# A minibinder against the GmrSD restriction endonucleases N-terminal domain-containing protein

Target sequence: MSTRIPQPIIKFSESGVMISDLVDKRHGYTAEDYPWARKMLGKFPIPTWQRDSVWTLKQKVSFIESCYLGYDIGSIVVNGYLDLDDNTLAEYSDCLIDGQQRVEALLDYTSDKFKVFGFYYSELERSEQSRFLYRELGKRTTDCFDERKLKVVYNHLNFSGTNHLESERA

Starting binder: MSKEGRTERQKKRLKNLVMNYAEILMNYLEHVVEKLRASGEDLEYADILQKQYDFVKEKYDNLTNEEADELLEIVESIMKELV

The two are predicted to dock like this:
Amino acid sequence: MSTRIPQPIIKFSESGVMISDLVDKRHGYTAEDYPWARKMLGKFPIPTWQRDSVWTLKQKVSFIESCYLGYDIGSIVVNGYLDLDDNTLAEYSDCLIDGQQRVEALLDYTSDKFKVFGFYYSELERSEQSRFLYRELGKRTTDCFDERKLKVVYNHLNFSGTNHLESERA
Amino acid sequence: MSKEGRTERQKKRLKNLVMNYAEILMNYLEHVVEKLRASGEDLEYADILQKQYDFVKEKYDNLTNEEADELLEIVESIMKELV
Repeated sequence: MSTRIPQPIIKFSESGVMISDLVDKRHGYTAEDYPWARKMLGKFPIPTWQRDSVWTLKQKVSFIESCYLGYDIGSIVVNGYLDLDDNTLAEYSDCLIDGQQRVEALLDYTSDKFKVFGFYYSELERSEQSRFLYRELGKRTTDCFDERKLKVVYNHLNFSGTNHLESERA
Repeated sequence: MSKEGRTERQKKRLKNLVMNYAEILMNYLEHVVEKLRASGEDLEYADILQKQYDFVKEKYDNLTNEEADELLEIVESIMKELV
């Protein structure tokens, strides 16, 4: 029996991820594993067809403040990976589909690019740093190695107007 | 879900994730214990935290692929209670 509502274009699994994993430079991945990527954002390869993130300093600060204050900081969306026979990774493995701005803000802050609540990250006590790094975001993971579908999903998640319109009215 | 059938990459990635989380917890515990002992406040609590640190540190130093899930559960449980 056919239906009038389309089937899902991709499937997601849901989990959490700590900030420490998102900014981890010691156990991260290398650009050599992702020759197709335009760049690496932390450990996430970025496809050539994704545009650069454009948050102002004020937006980055506000996001980090929300991390400290316990507000909902949302989820990122990532692609899984696929091992090929030669022990390399298939194109689009591990790419960040949604959340570039948040990941960039986290990387910039933990690299002392800006202050939040009057302090650089490195000025905090180790326990304060650990509490920040333990803060969790949602993480939705898919396995999609079809470029056309990935672009559709990326565009929907990043440029569908619903959240933009509501945030602009506050 | 079963651990059986993990590729070498899956095992390495899980181990790396668990090491990262455990390092954060160990940094927290070590610093809080140092502060409590330096101040002389809550020394019994400092000893409890030290035991948690020692337990996590031993698992971290000897981490195998088979123990990664166990350590992850331990680290997440302690962090939820403390942080």

All structures were computed, as was each verdict on whether a mutation strengthened, weakened or preserved binding; nothing was measured.

## Along helix 1

The first mutant, R to K at position 13 with M to Q at position 79, yielded a much looser predicted binder than the start. K13 kept the arginine's contacts with target Y29, Y81 and D94, and Q79 still met target Y134, so local contacts explained little. Farther away, binder I24 lost its backbone hydrogen bond to target S130, and binder H31 its packing against target E125.

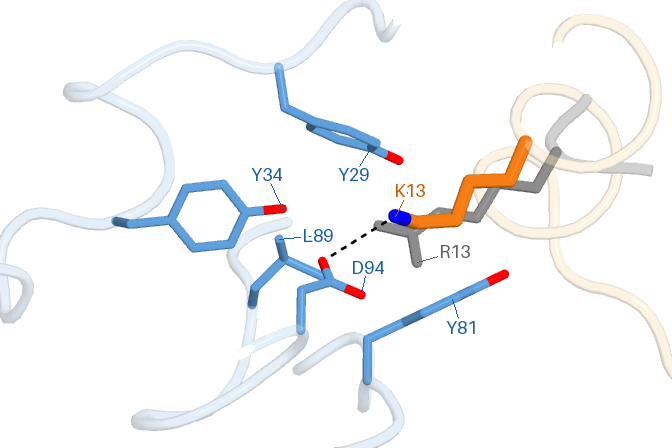
R to K at position 13 near target Y29, Y81 and D94, with the old side chain gray, the new one orange and target residues blue. Throughout, dashed lines are the polar contacts of just the one model drawn; the text counts only contacts that most of the models share.

With N to D at position 16 and I to V at position 24, predicted binding improved, making this mutant the running best. D16 settled against target H27, which the asparagine had only grazed. V24 kept target S130 and L133 and added Y134. A carboxylate plausibly suited the histidine, and valine its largely nonpolar neighbours, but neither mutation was tested alone.

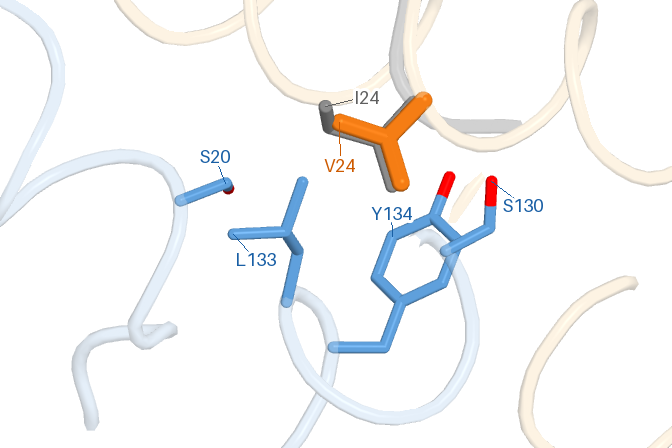
I to V at position 24, with target S130, L133 and Y134.

Substituting R to H at position 9 and K to R at position 35 sharply reduced modelled affinity. H9 exchanged a salt bridge with target D83 for a hydrogen bond and left target Y81, while R35 did not keep the lysine's bridge to target E125. Either loss could have mattered.

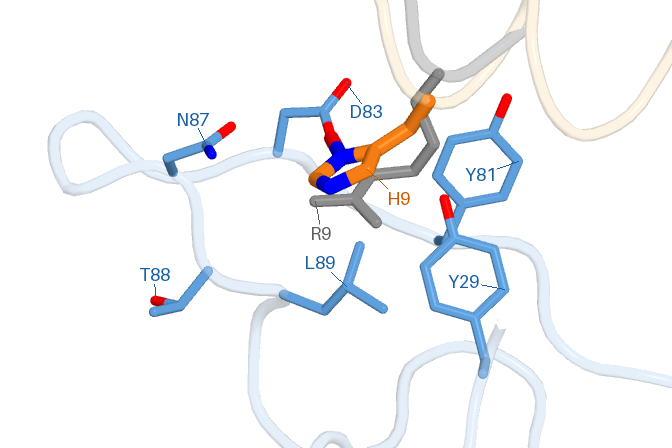
R to H at position 9, with target Y81, D83 and L89.

A mutant combining R to E at position 9, Y to L at 21, E to A at 23 and L to T at 25 was expected to bind far more weakly than the running best. E9 put a negative charge beside target D83, probably repelling it. L21 lacked the tyrosine's hydrogen bond to the target M18 backbone, and A23 gave up the salt bridge to target R26. T25 hydrogen-bonded to target Y134 but no longer lay against it.

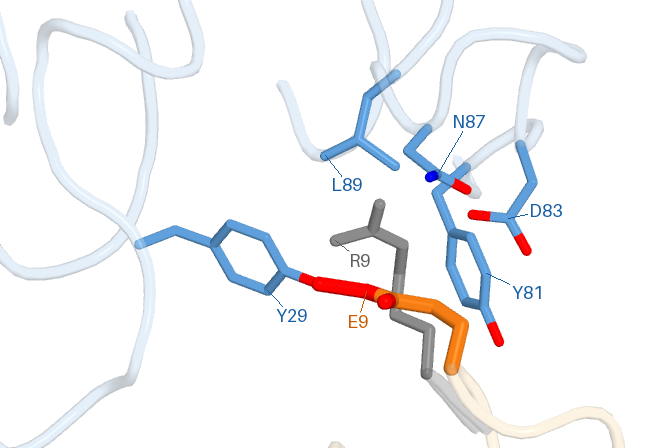
R to E at position 9, with target Y29, Y81 and D83.

The computed affinity for W alone replacing R at position 9 came out behind the running best. The indole rested on target Y29 and L89, abandoning Y81 and the D83 salt bridge. Nonpolar bulk apparently could not replace those interactions.

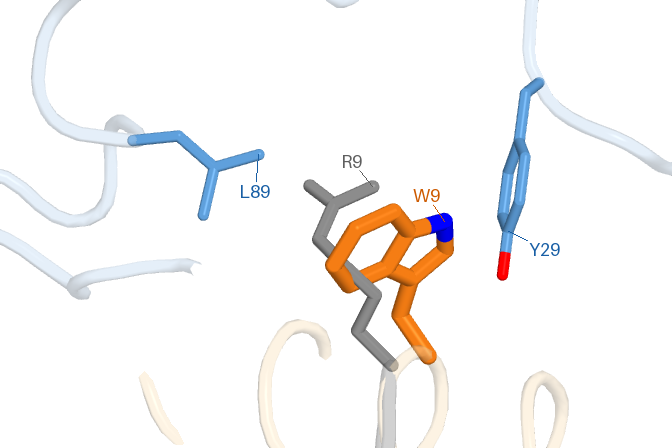
R to W at position 9 near target Y29 and L89, with the old binder laid onto the new pose.

E to W at position 23, together with V to I at position 24, gave a much looser binder in the model. I24 made the same contacts as valine, whereas W23 only brushed target R26, the glutamate's former salt-bridge partner. That lost charge pair seemed the likelier cause, though it was not isolated.

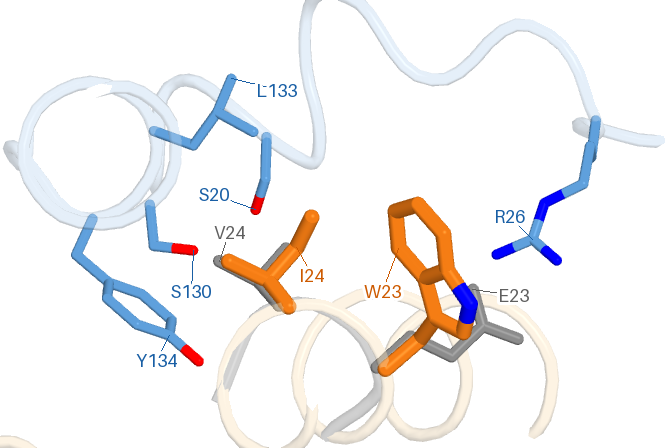
V to I at position 24 and E to W at position 23, with target R26, S130, L133 and Y134.

With Y to W at position 21, predicted binding suffered. W21 still touched target M18 but lost the hydrogen bond to its backbone and the contact with target D21, and binder L25 stopped resting on target Y134. The larger ring may have fitted this spot poorly.

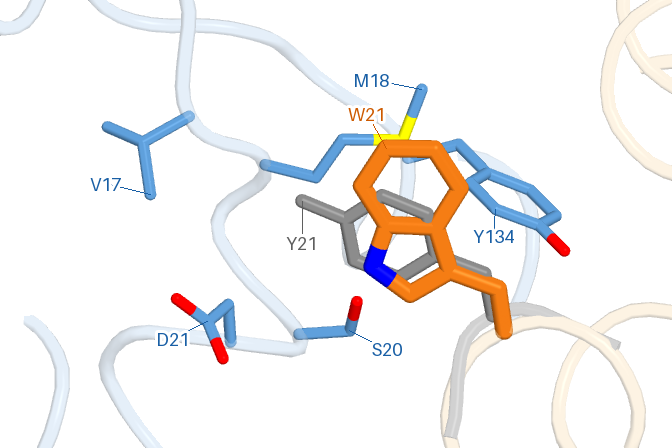
Y to W at position 21, with target M18, D21 and Y134.

## The C-terminus and the middle of the interface

The V to M substitution at position 83 enhanced predicted affinity and was carried forward. Valine had made no lasting contact, but methionine lay against target S130, R131 and Y134, with a backbone hydrogen bond to R131. Binder Y28 and L82 also gained interactions with that arginine, although binder V24 and L25 lost their packing against target Y134. The longer, flexible side chain probably reached a surface that valine could not.

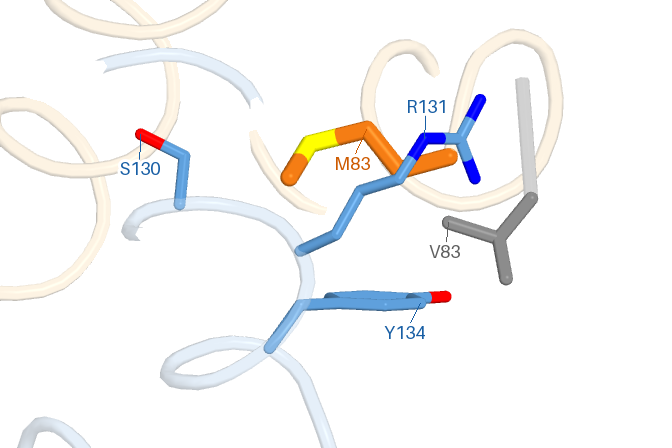
V to M at position 83, with target S130, R131 and Y134.

The mutant with N to S at position 20, Y to F at 21, Y to H at 28 and M to Y at 79 was predicted to bind far more weakly than the new running best. H28 scarcely reached target S127 and S130, where tyrosine had engaged both, along with R131. Binder S20 made less contact with target S20, F21 lost the hydrogen bond to target M18, and Y79 left M18 altogether. These losses could not be weighed separately.

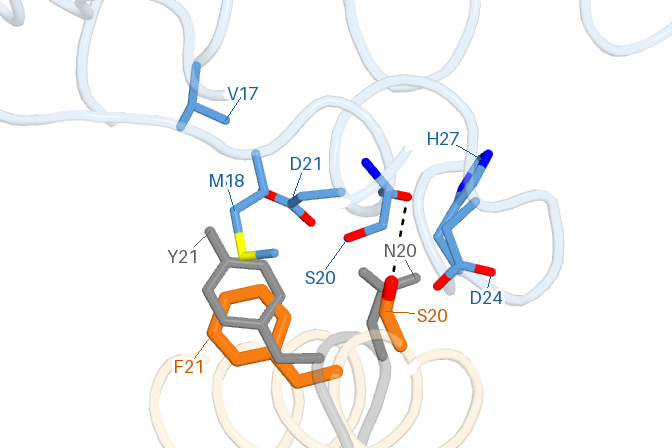
N to S at position 20 and Y to F at position 21, with target M18, S20 and D24.

## Helix 1 and its flanks

For K to L at position 15, modelled affinity came out about even with the running best, and lysine stayed. Neither side chain engaged the target steadily, which presumably explained the indifference.

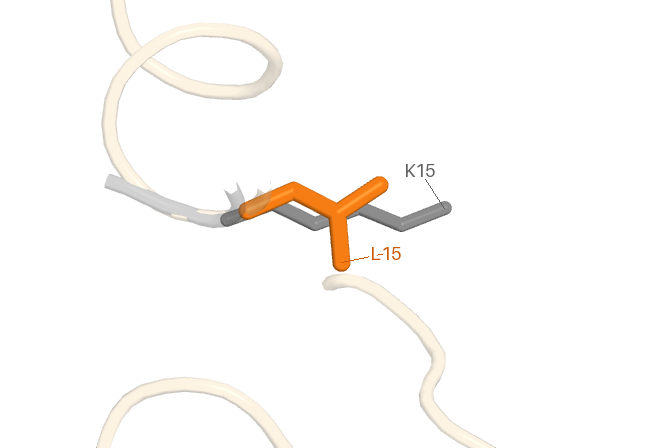
K to L at position 15, with no target residue close enough to draw.

T to V at position 7, R to F at 9, N to P at 27 and L to K at 82 yielded a far looser predicted binder. It could not be placed reliably on the target, so its contacts were unknown. Phenylalanine could not have kept the salt bridge to target D83, and proline, replacing a hydrogen-bond partner of target R126, may have distorted helix 1.

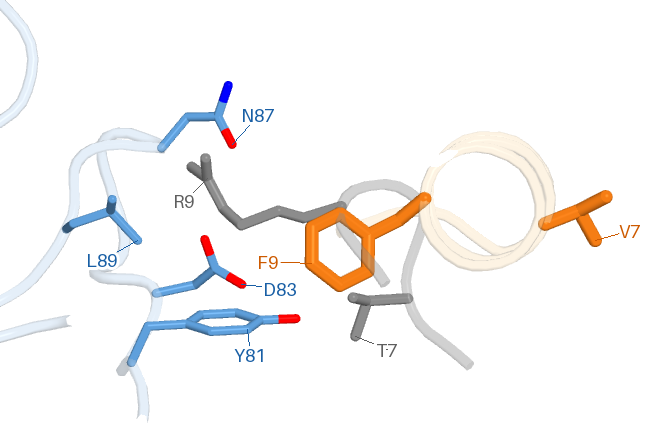
R to F at position 9 and T to V at position 7 near target Y81 and D83, with the mutant laid onto the earlier design's pose.

With N to R at position 20, computed binding worsened. Asparagine had hydrogen-bonded to the backbone and side chain of target S20. Arginine traded these for a salt bridge with target D24, but also approached the positive target R26. The site seemed better suited to a compact, neutral polar group.

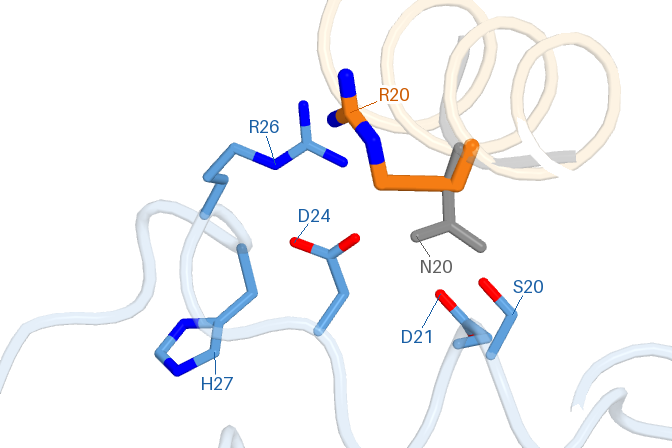
N to R at position 20, with target S20, D24 and R26.

The Y to M substitution at position 21 was roughly neutral for predicted affinity and was not kept. Methionine stayed against target M18 without the hydrogen bond to its backbone. That bond therefore looked dispensable, suggesting that tryptophan's difficulty had been size or shape.

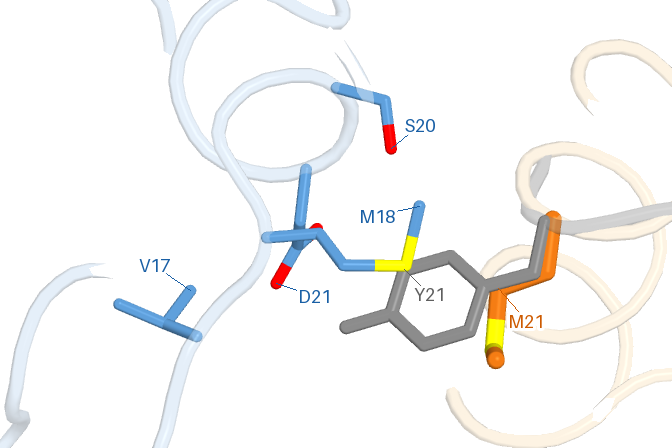
Y to M at position 21, with target M18, S20 and D21.

The mutant with R to T at position 9 was expected to bind on par with the running best, which kept its arginine. Threonine lost target N87 and L89 but still touched Y81 and hydrogen-bonded to D83. A salt bridge thus appeared optional when both those interactions remained, a combination that histidine, glutamate and tryptophan had not provided.

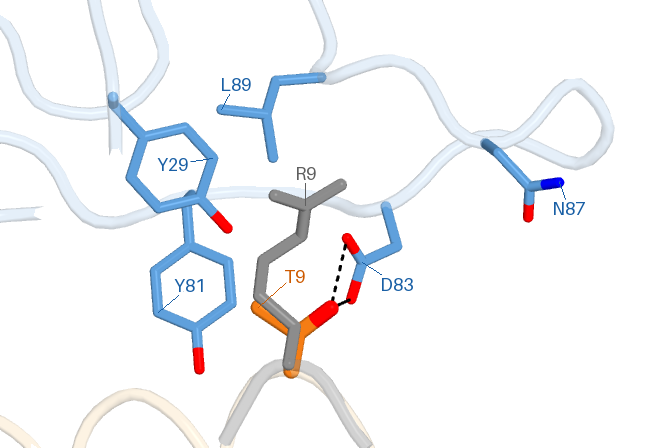
R to T at position 9, with target Y81, D83, N87 and L89.

## Polar contacts around target D21, H27 and S127

With Y to H at position 21, H to D at 31, Y to D at 60 and I to L at 78, predicted affinity came out ahead, and all four entered the running best. H21 kept target M18 and hydrogen-bonded to target D21. D31 hydrogen-bonded to the backbone and side chain of target S127, perhaps offsetting the like charge of nearby target E125. Positions 60 and 78 had no persistent target contact before or after, and no single mutation could be credited.

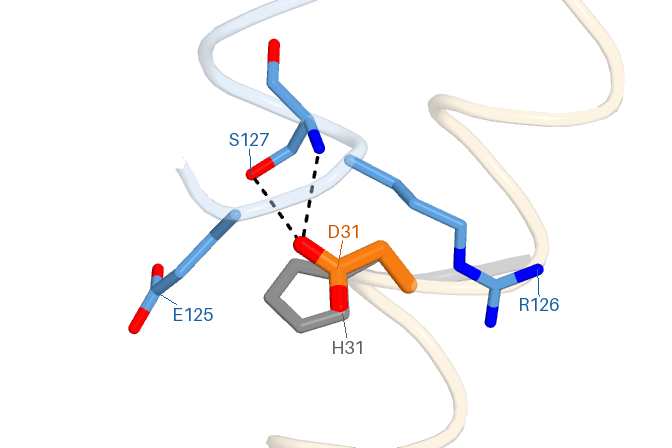
H to D at position 31, with target E125, R126 and S127.

D to E at position 16 with L to Q at position 82 yielded a binder modelled as about equivalent, and neither was adopted. The longer E16 moved its hydrogen bond from target H27 to the backbone of target G28, apparently a fair exchange. Q82, like the leucine, only skimmed target R131.

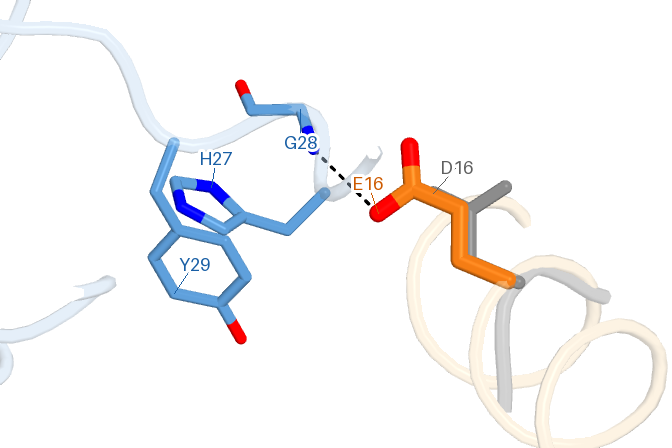
D to E at position 16, with target H27, G28 and Y29.

With D to N at position 16 and N to T at position 20, predicted binding was essentially unaffected, and the running best stood. N16 largely withdrew from target H27. T20 still lay against target S20 and D24, hydrogen-bonding to D24 instead of S20 and D21. This polar patch seemed to accept more than one arrangement.

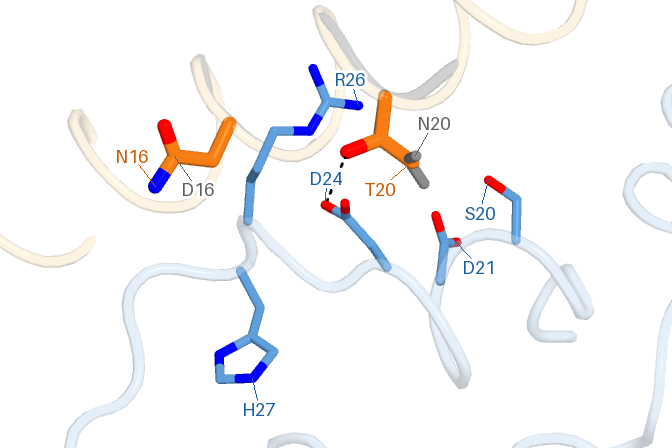
N to T at position 20 and D to N at position 16, with target S20, D24 and H27.

## The whole interface

The best design overall carried D16, H21, V24, D31, D60, L78 and M83. It was predicted to bind far better than the start, with a confidently modelled interface.

Final binder: MSKEGRTERQKKRLKDLVMNHAEVLMNYLEDVVEKLRASGEDLEYADILQKQYDFVKEKDDNLTNEEADELLEIVESLMKELM

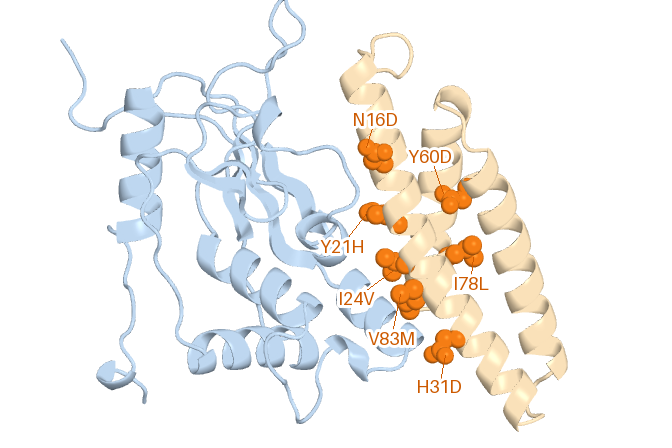
The final complex, with the target pale blue, the binder pale orange and side chains that differ from the start as orange spheres.

The predictions favored a helix 1 that answered the target's charges. Binder R9 and R13 paired with target D83 and D94, binder E23 with target R26, binder E30 and E34 with target R126, and binder K35 with target E125. Threonine also served at position 9.

Between these pairs, they favored compact polar side chains at binder positions 16, 20 and 31, and histidine, tyrosine or methionine at 21 against target M18. Binder V24 supplied a small nonpolar group against target L133, and binder Y28 a ring across target S127, S130 and R131. Methionines at 79 and 83 met target Y134, and the latter was the only gain traced to a single mutation.

They disfavored tryptophan at 9 or 21 and arginine at 20. Less certainly, since these came only in combinations, they also argued against an acid at 9, proline at 27, and removing the acid at 23 or the tyrosine at 28.